Engineer: A helical tryptophan stands out at this site on our target, the W2 domain of human eIF5-mimic protein 2.

The target sequence: NQQTIGARKELQKELQEQMSRGDPFKDIILYVKEEMKKNNIPEPVVIGIVWSSVMSTVEWNKKEELVAEQAIKHLKQYSPLLAAFTTQGQSELTLLLKIQEYCYDNIHFMKAFQKIVVLFYKAEVLSEEPILKWYKDAHVAKGKSVFLEQMKKFVEWLKNAEEESESE

The starting minibinder, our first parent sequence: RRRRDRRGGRRIRLDYVEDENGQWYLAIVFENAGEENAEITEDNSIFFPIEDEEQLEVYKELAVYQ

Analyst: Every structure and outcome here is computed, and none comes from an experiment.

Engineer: Binder Phe48, on strand 3, touches target Lys115, and Leu62, on the binder's helix, touches target Lys76. Does Phe48Asp with Leu62Asp push affinity up or down?

Analyst: Far down, in the prediction, with no reliable placement of the binder. Short, charged aspartates probably cannot replace hydrophobic contact along the lysines, though the pair obscures each mutation's share.

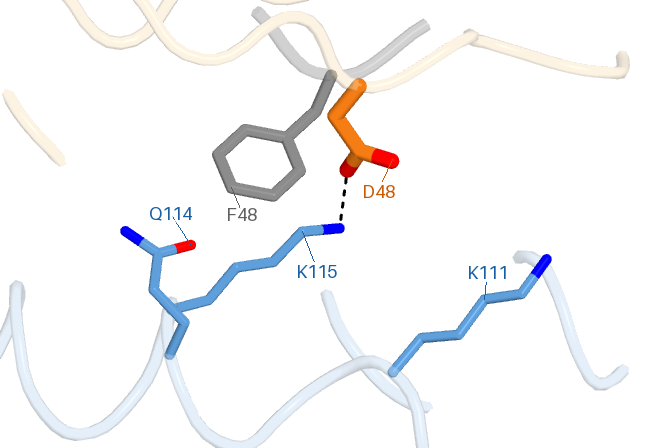
Phe48Asp, with the old side chain gray, the new one orange, and target Lys111, Gln114 and Lys115 blue. Here and below, any dashes link polar atoms that lie close in one sampled model; the description keeps to bonds found in a majority of the models.

Engineer: Binder loop residue Gly8 has no stable partner. Would Gly8Asn be preferred over the parent sequence?

Analyst: No, neither is predicted to bind better. The asparagine hydrogen-bonds to target Ser165, perhaps merely replacing a bond to water.

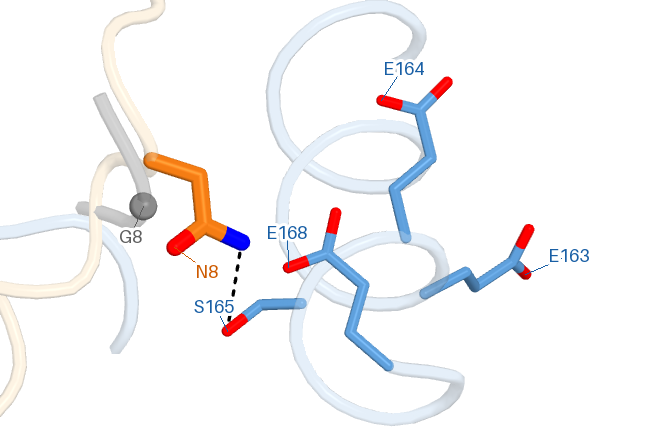
Gly8Asn with target Glu163, Glu164, Ser165 and Glu168.

Engineer: Does Leu62Asp alone, replacing the leucine against target Lys76, undermine the parent sequence?

Analyst: Yes, predicted binding falls sharply. The aspartate forms a salt bridge with Lys76, but the binder shifts, and its Ile12 and Leu14 lose packing against target Lys122. The charge pair apparently cannot substitute for leucine's nonpolar bulk.

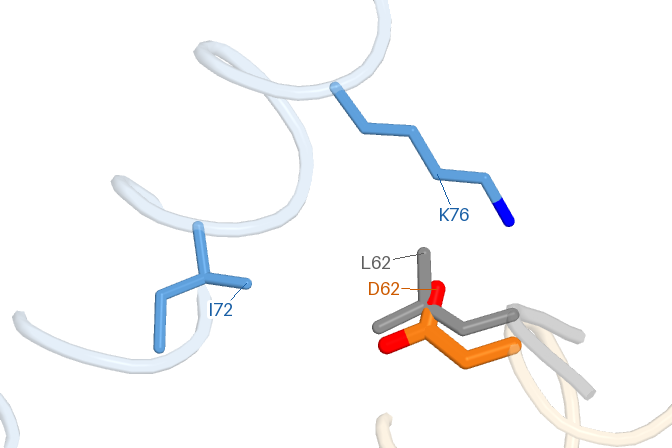
Leu62Asp with target Ile72 and Lys76.

Engineer: Binder loop residue Asp5 makes no lasting contact. Characterise the outcome of Asp5Asn.

Analyst: Essentially unchanged binding, as modelled. The asparagine bonds to the backbone of target Tyr121 and Leu126, while binder Asn32 loses its bond to target Trp157, so gains and losses may cancel.

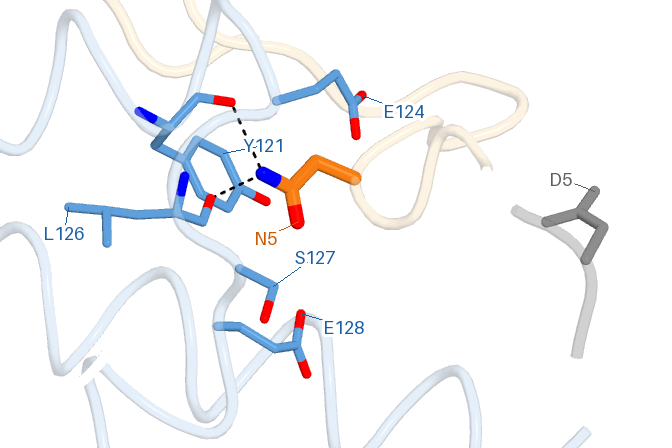
Asp5Asn, old binder overlaid on the new pose, with target Tyr121, Glu124 and Leu126.

Engineer: Val58, on the binder's helix, rests against target Glu69. How would you describe the impact of Val58Phe?

Analyst: Positive, the prediction suggests. The ring keeps that contact and reaches target Ile72 and Lys73. Covering more of the target's helix probably outweighs the lost salt bridge from binder Glu61 to Lys73. This candidate becomes the parent sequence.

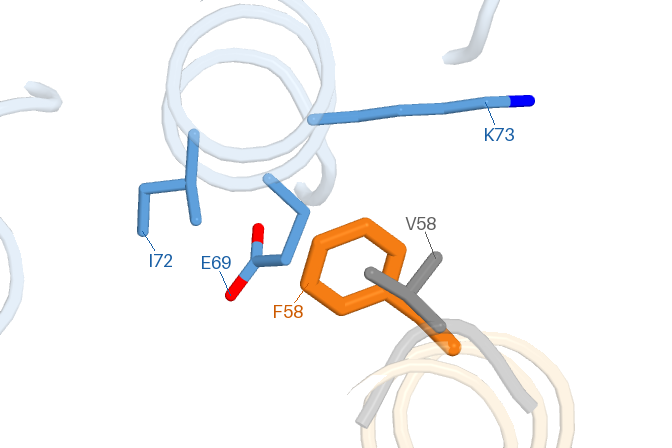
Val58Phe with target Glu69, Ile72 and Lys73.

Engineer: Binder Leu26, on strand 2, touches target Lys115, and binder loop residue Asp52 pairs with target Lys63. Which way does Leu26Phe with Asp52Ser move affinity?

Analyst: Slightly up, as computed, and both are carried forward. Phe26 finds no consistent partner here, Ser52 only grazes target Glu65, and binder Ile46 gains contact with target Gln114. These contacts don't explain the gain, and neither mutation can take sole credit.

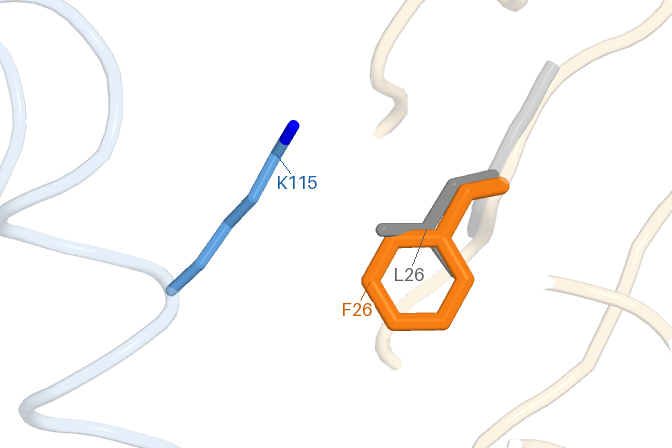
Leu26Phe with target Lys115.

Engineer: Tyr65, on the binder's helix, hydrogen-bonds through its backbone to target Lys76. Would Tyr65Asn be preferred?

Analyst: No, predicted binding is about equal. The bond survives, presumably because it needs no particular side chain.

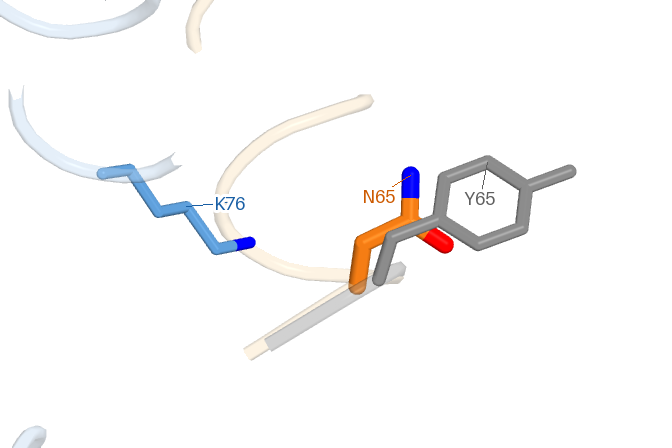
Tyr65Asn with target Lys76.

Engineer: Does Tyr65Asp, placing a charge at that same backbone contact, undermine binding?

Analyst: No, it is predicted to keep pace. The backbone bond again persists, and the acid forms no salt bridge with target Lys76. Tyrosine stays.

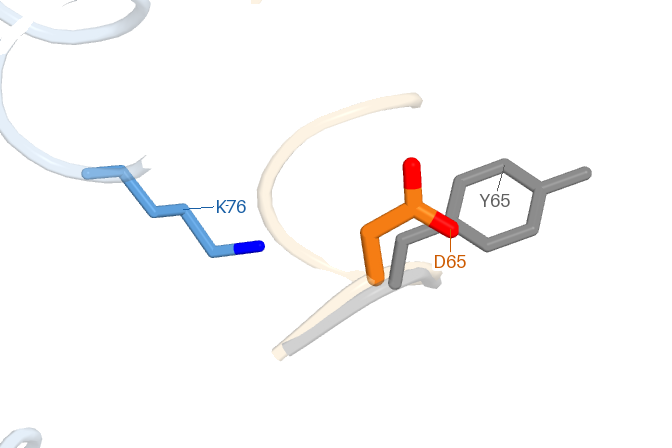
Tyr65Asp with target Lys76.

Engineer: Binder loop residue Arg10 pairs with target Glu128 and lies against target Trp157 and Ala161. Binder Ser45, on strand 3, bonds through its backbone to target Lys153. Characterise Arg10Glu with Ser45Val.

Analyst: Impaired binding is predicted. Val45 keeps the backbone bond, but Glu10 disengages and the binder shifts. Repulsion from target Glu128 is plausible, though the valine could also be responsible.

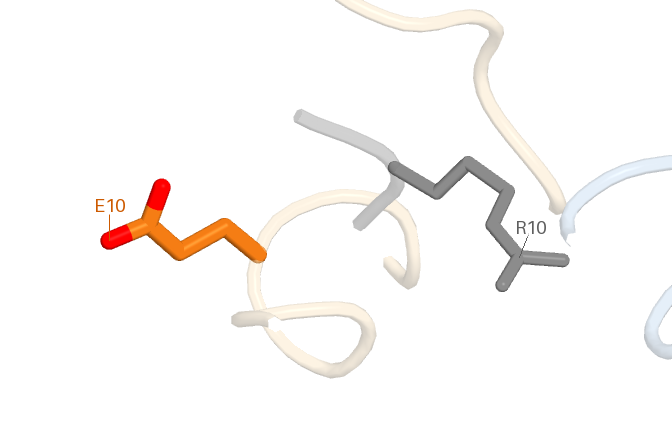
Arg10Glu, old binder overlaid on the new pose, with no target residue near enough to draw.

Engineer: Binder Ile46, on strand 3, touches target Gln114 and Lys153. What is the impact of Ile46Ser?

Analyst: Most likely positive, by the prediction. Serine hydrogen-bonds to Gln114 and the binder resettles, bringing its Ile28 against Gln114 and its Glu31 backbone into a bond with target Trp157. A small polar residue may let the strands sit closer, although some polar contacts elsewhere disappear. This becomes the parent sequence.

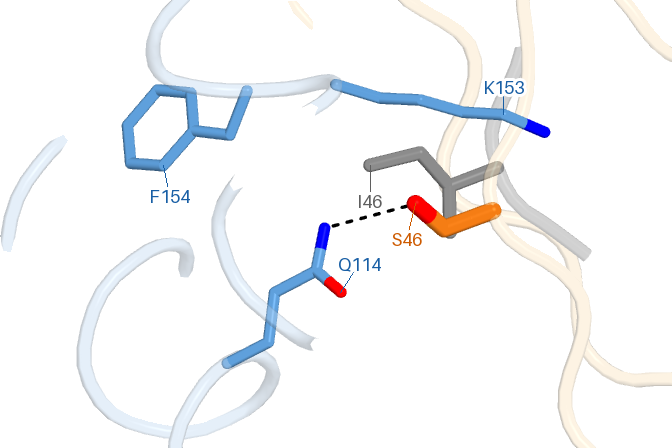
Ile46Ser with target Gln114, Lys153 and Phe154.

Engineer: Binder Asp5 now just brushes target Tyr121. Does Asp5Arg push affinity up or down?

Analyst: Neither direction, as modelled. Arginine forms a salt bridge with target Glu163, which may be too exposed to water to add much.

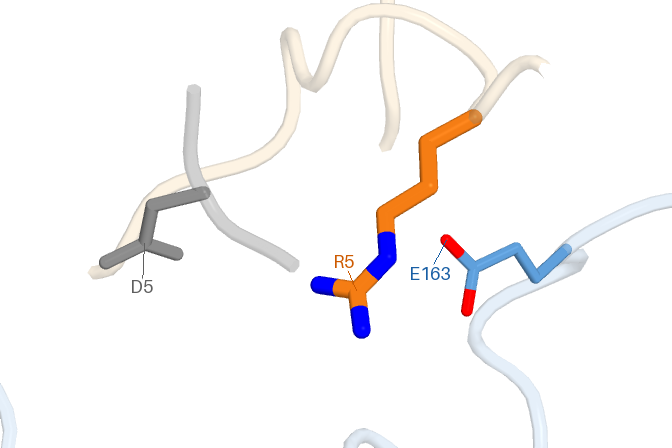
Asp5Arg, old binder overlaid on the new pose, with target Glu163.

Engineer: Would Asp5Trp, at that same lightly engaged position, be preferred?

Analyst: No, expected binding is similar, although the ring meets target Ser165 and Glu168. Each replacement here finds different partners without benefit, suggesting a mobile loop.

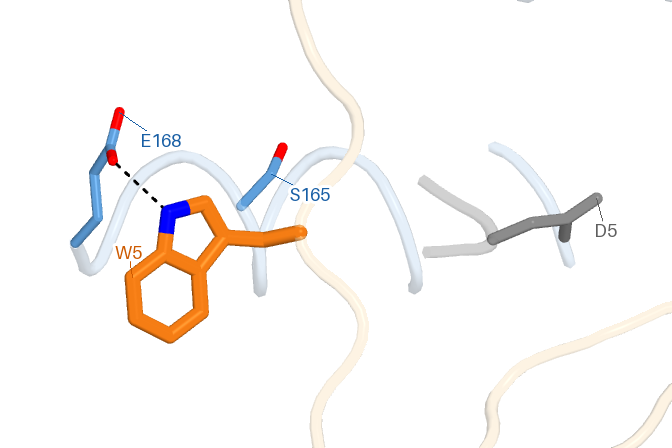
Asp5Trp, old binder overlaid on the new pose, with target Ser165 and Glu168.

Engineer: Binder loop residue Ala33 has no regular target contact. Does Ala33Asn undermine the parent sequence?

Analyst: No, it holds level in the prediction. Its new hydrogen bond to target Glu164 may barely repay the cost of shedding water, and alanine stays.

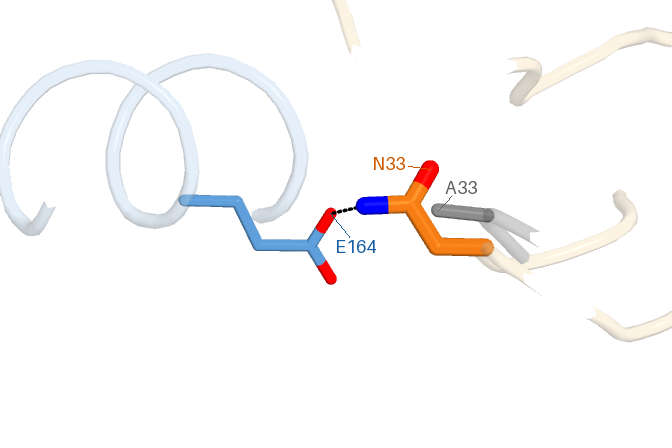
Ala33Asn with target Glu164.

Engineer: Binder Glu31, on strand 2, and Ser45 bond through their backbones to target Trp157 and Lys153, respectively. Characterise Glu31Ile with Ser45Tyr.

Analyst: Weaker predicted binding. Both bonds remain, but binder Glu42 loses its backbone bond to target Lys153, and binder Arg10 leaves target Ala161. Both candidates that enlarge Ser45 fare worse, hinting at crowding, but neither isolates it.

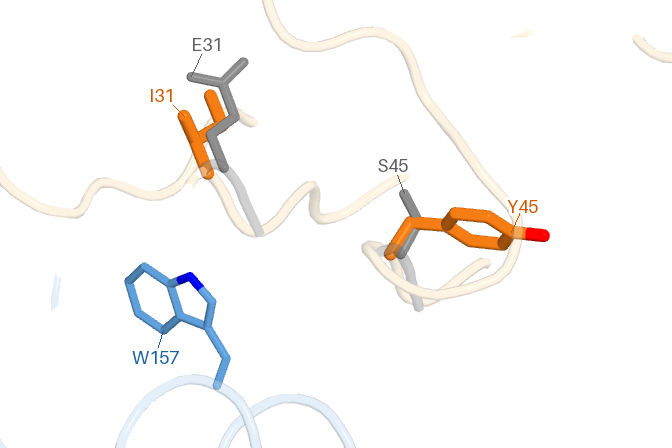
Glu31Ile and Ser45Tyr with target Trp157.

Engineer: Binder Arg10 currently touches target Trp157 and Ala161 and bonds to the tryptophan's backbone. How would you describe the impact of Arg10Leu?

Analyst: Negligible, as computed. Leucine holds no lasting contact, so arginine's contacts seem dispensable, though it stays. The earlier setback with Arg10Glu may therefore reflect the negative charge or the accompanying Ser45Val.

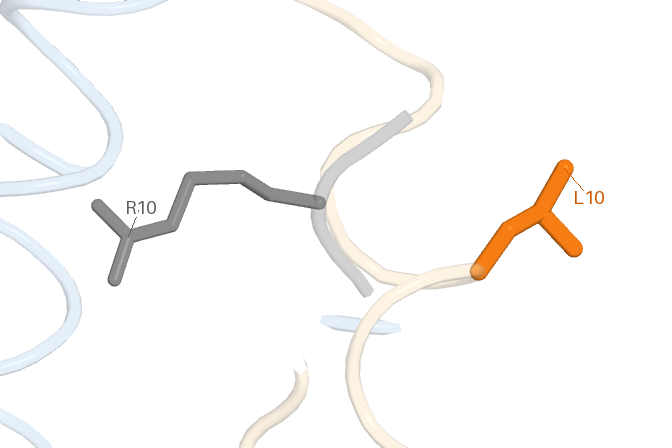
Arg10Leu, old binder overlaid on the new pose, with no target residue within drawing range.

Engineer: Tyr59, on the binder's helix, lies against target Glu69 and hydrogen-bonds to it and to target Lys115. Does Tyr59Glu raise or lower affinity?

Analyst: It lowers predicted affinity greatly. Glutamate pairs with Lys115 but puts negative charge beside Glu69. Neutral tyrosine probably suits this spot because it can bond to both charges while supplying a ring for packing.

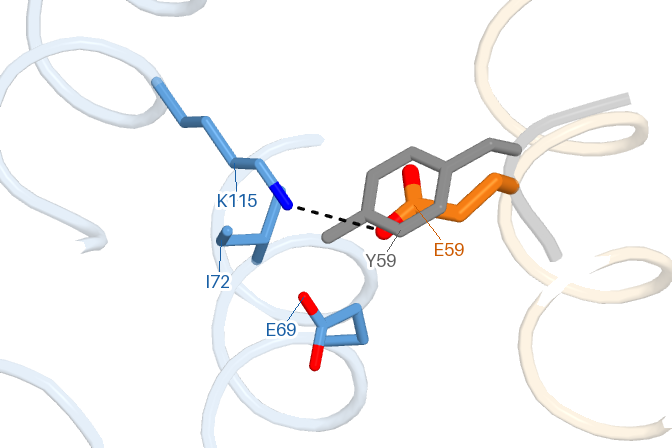
Tyr59Glu with target Glu69, Ile72 and Lys115.

Engineer: Which candidate is best overall?

Analyst: The one carrying Val58Phe, Leu26Phe, Asp52Ser and Ile46Ser. It is predicted to bind far better than the start, with a confidently modelled interface.

Its sequence: RRRRDRRGGRRIRLDYVEDENGQWYFAIVFENAGEENAEITEDNSSFFPIESEEQLEFYKELAVYQ

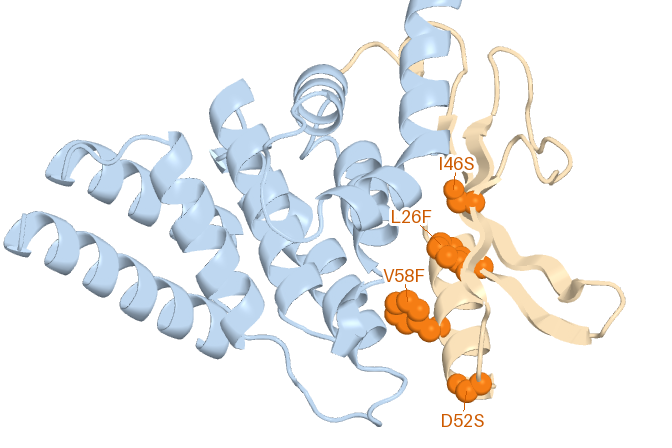
The whole final complex, target pale blue and binder pale orange, with side chains that differ from the start as orange spheres.

Engineer: What does this target want from a binder?

Analyst: The predictions favor a binder helix with aromatic Phe58 across target Glu69, Ile72 and Lys73, and Tyr59 bridging target Glu69 and Lys115. Leucine is strongly preferred to aspartate at binder position 62, although it shows no steady contact in the final model.

On the binder's strands, hydrophobic Ile12, Ile28 and Phe30 together cover target Val118, Tyr121, Phe154 and Trp157, while binder Phe48 meets target Gln114 and Lys115. Their importance is inferred from contacts, since none is mutated alone. Beside them, small, polar Ser46 is favored facing target Gln114.

The predictions argue against acids at binder positions 59 and 62, even when they form salt bridges, and more tentatively against acids at 10 and 48 or bulk at 45. Changes at 5, 8, 33 and 65 make little difference, so a new contact alone is weak evidence of a better design.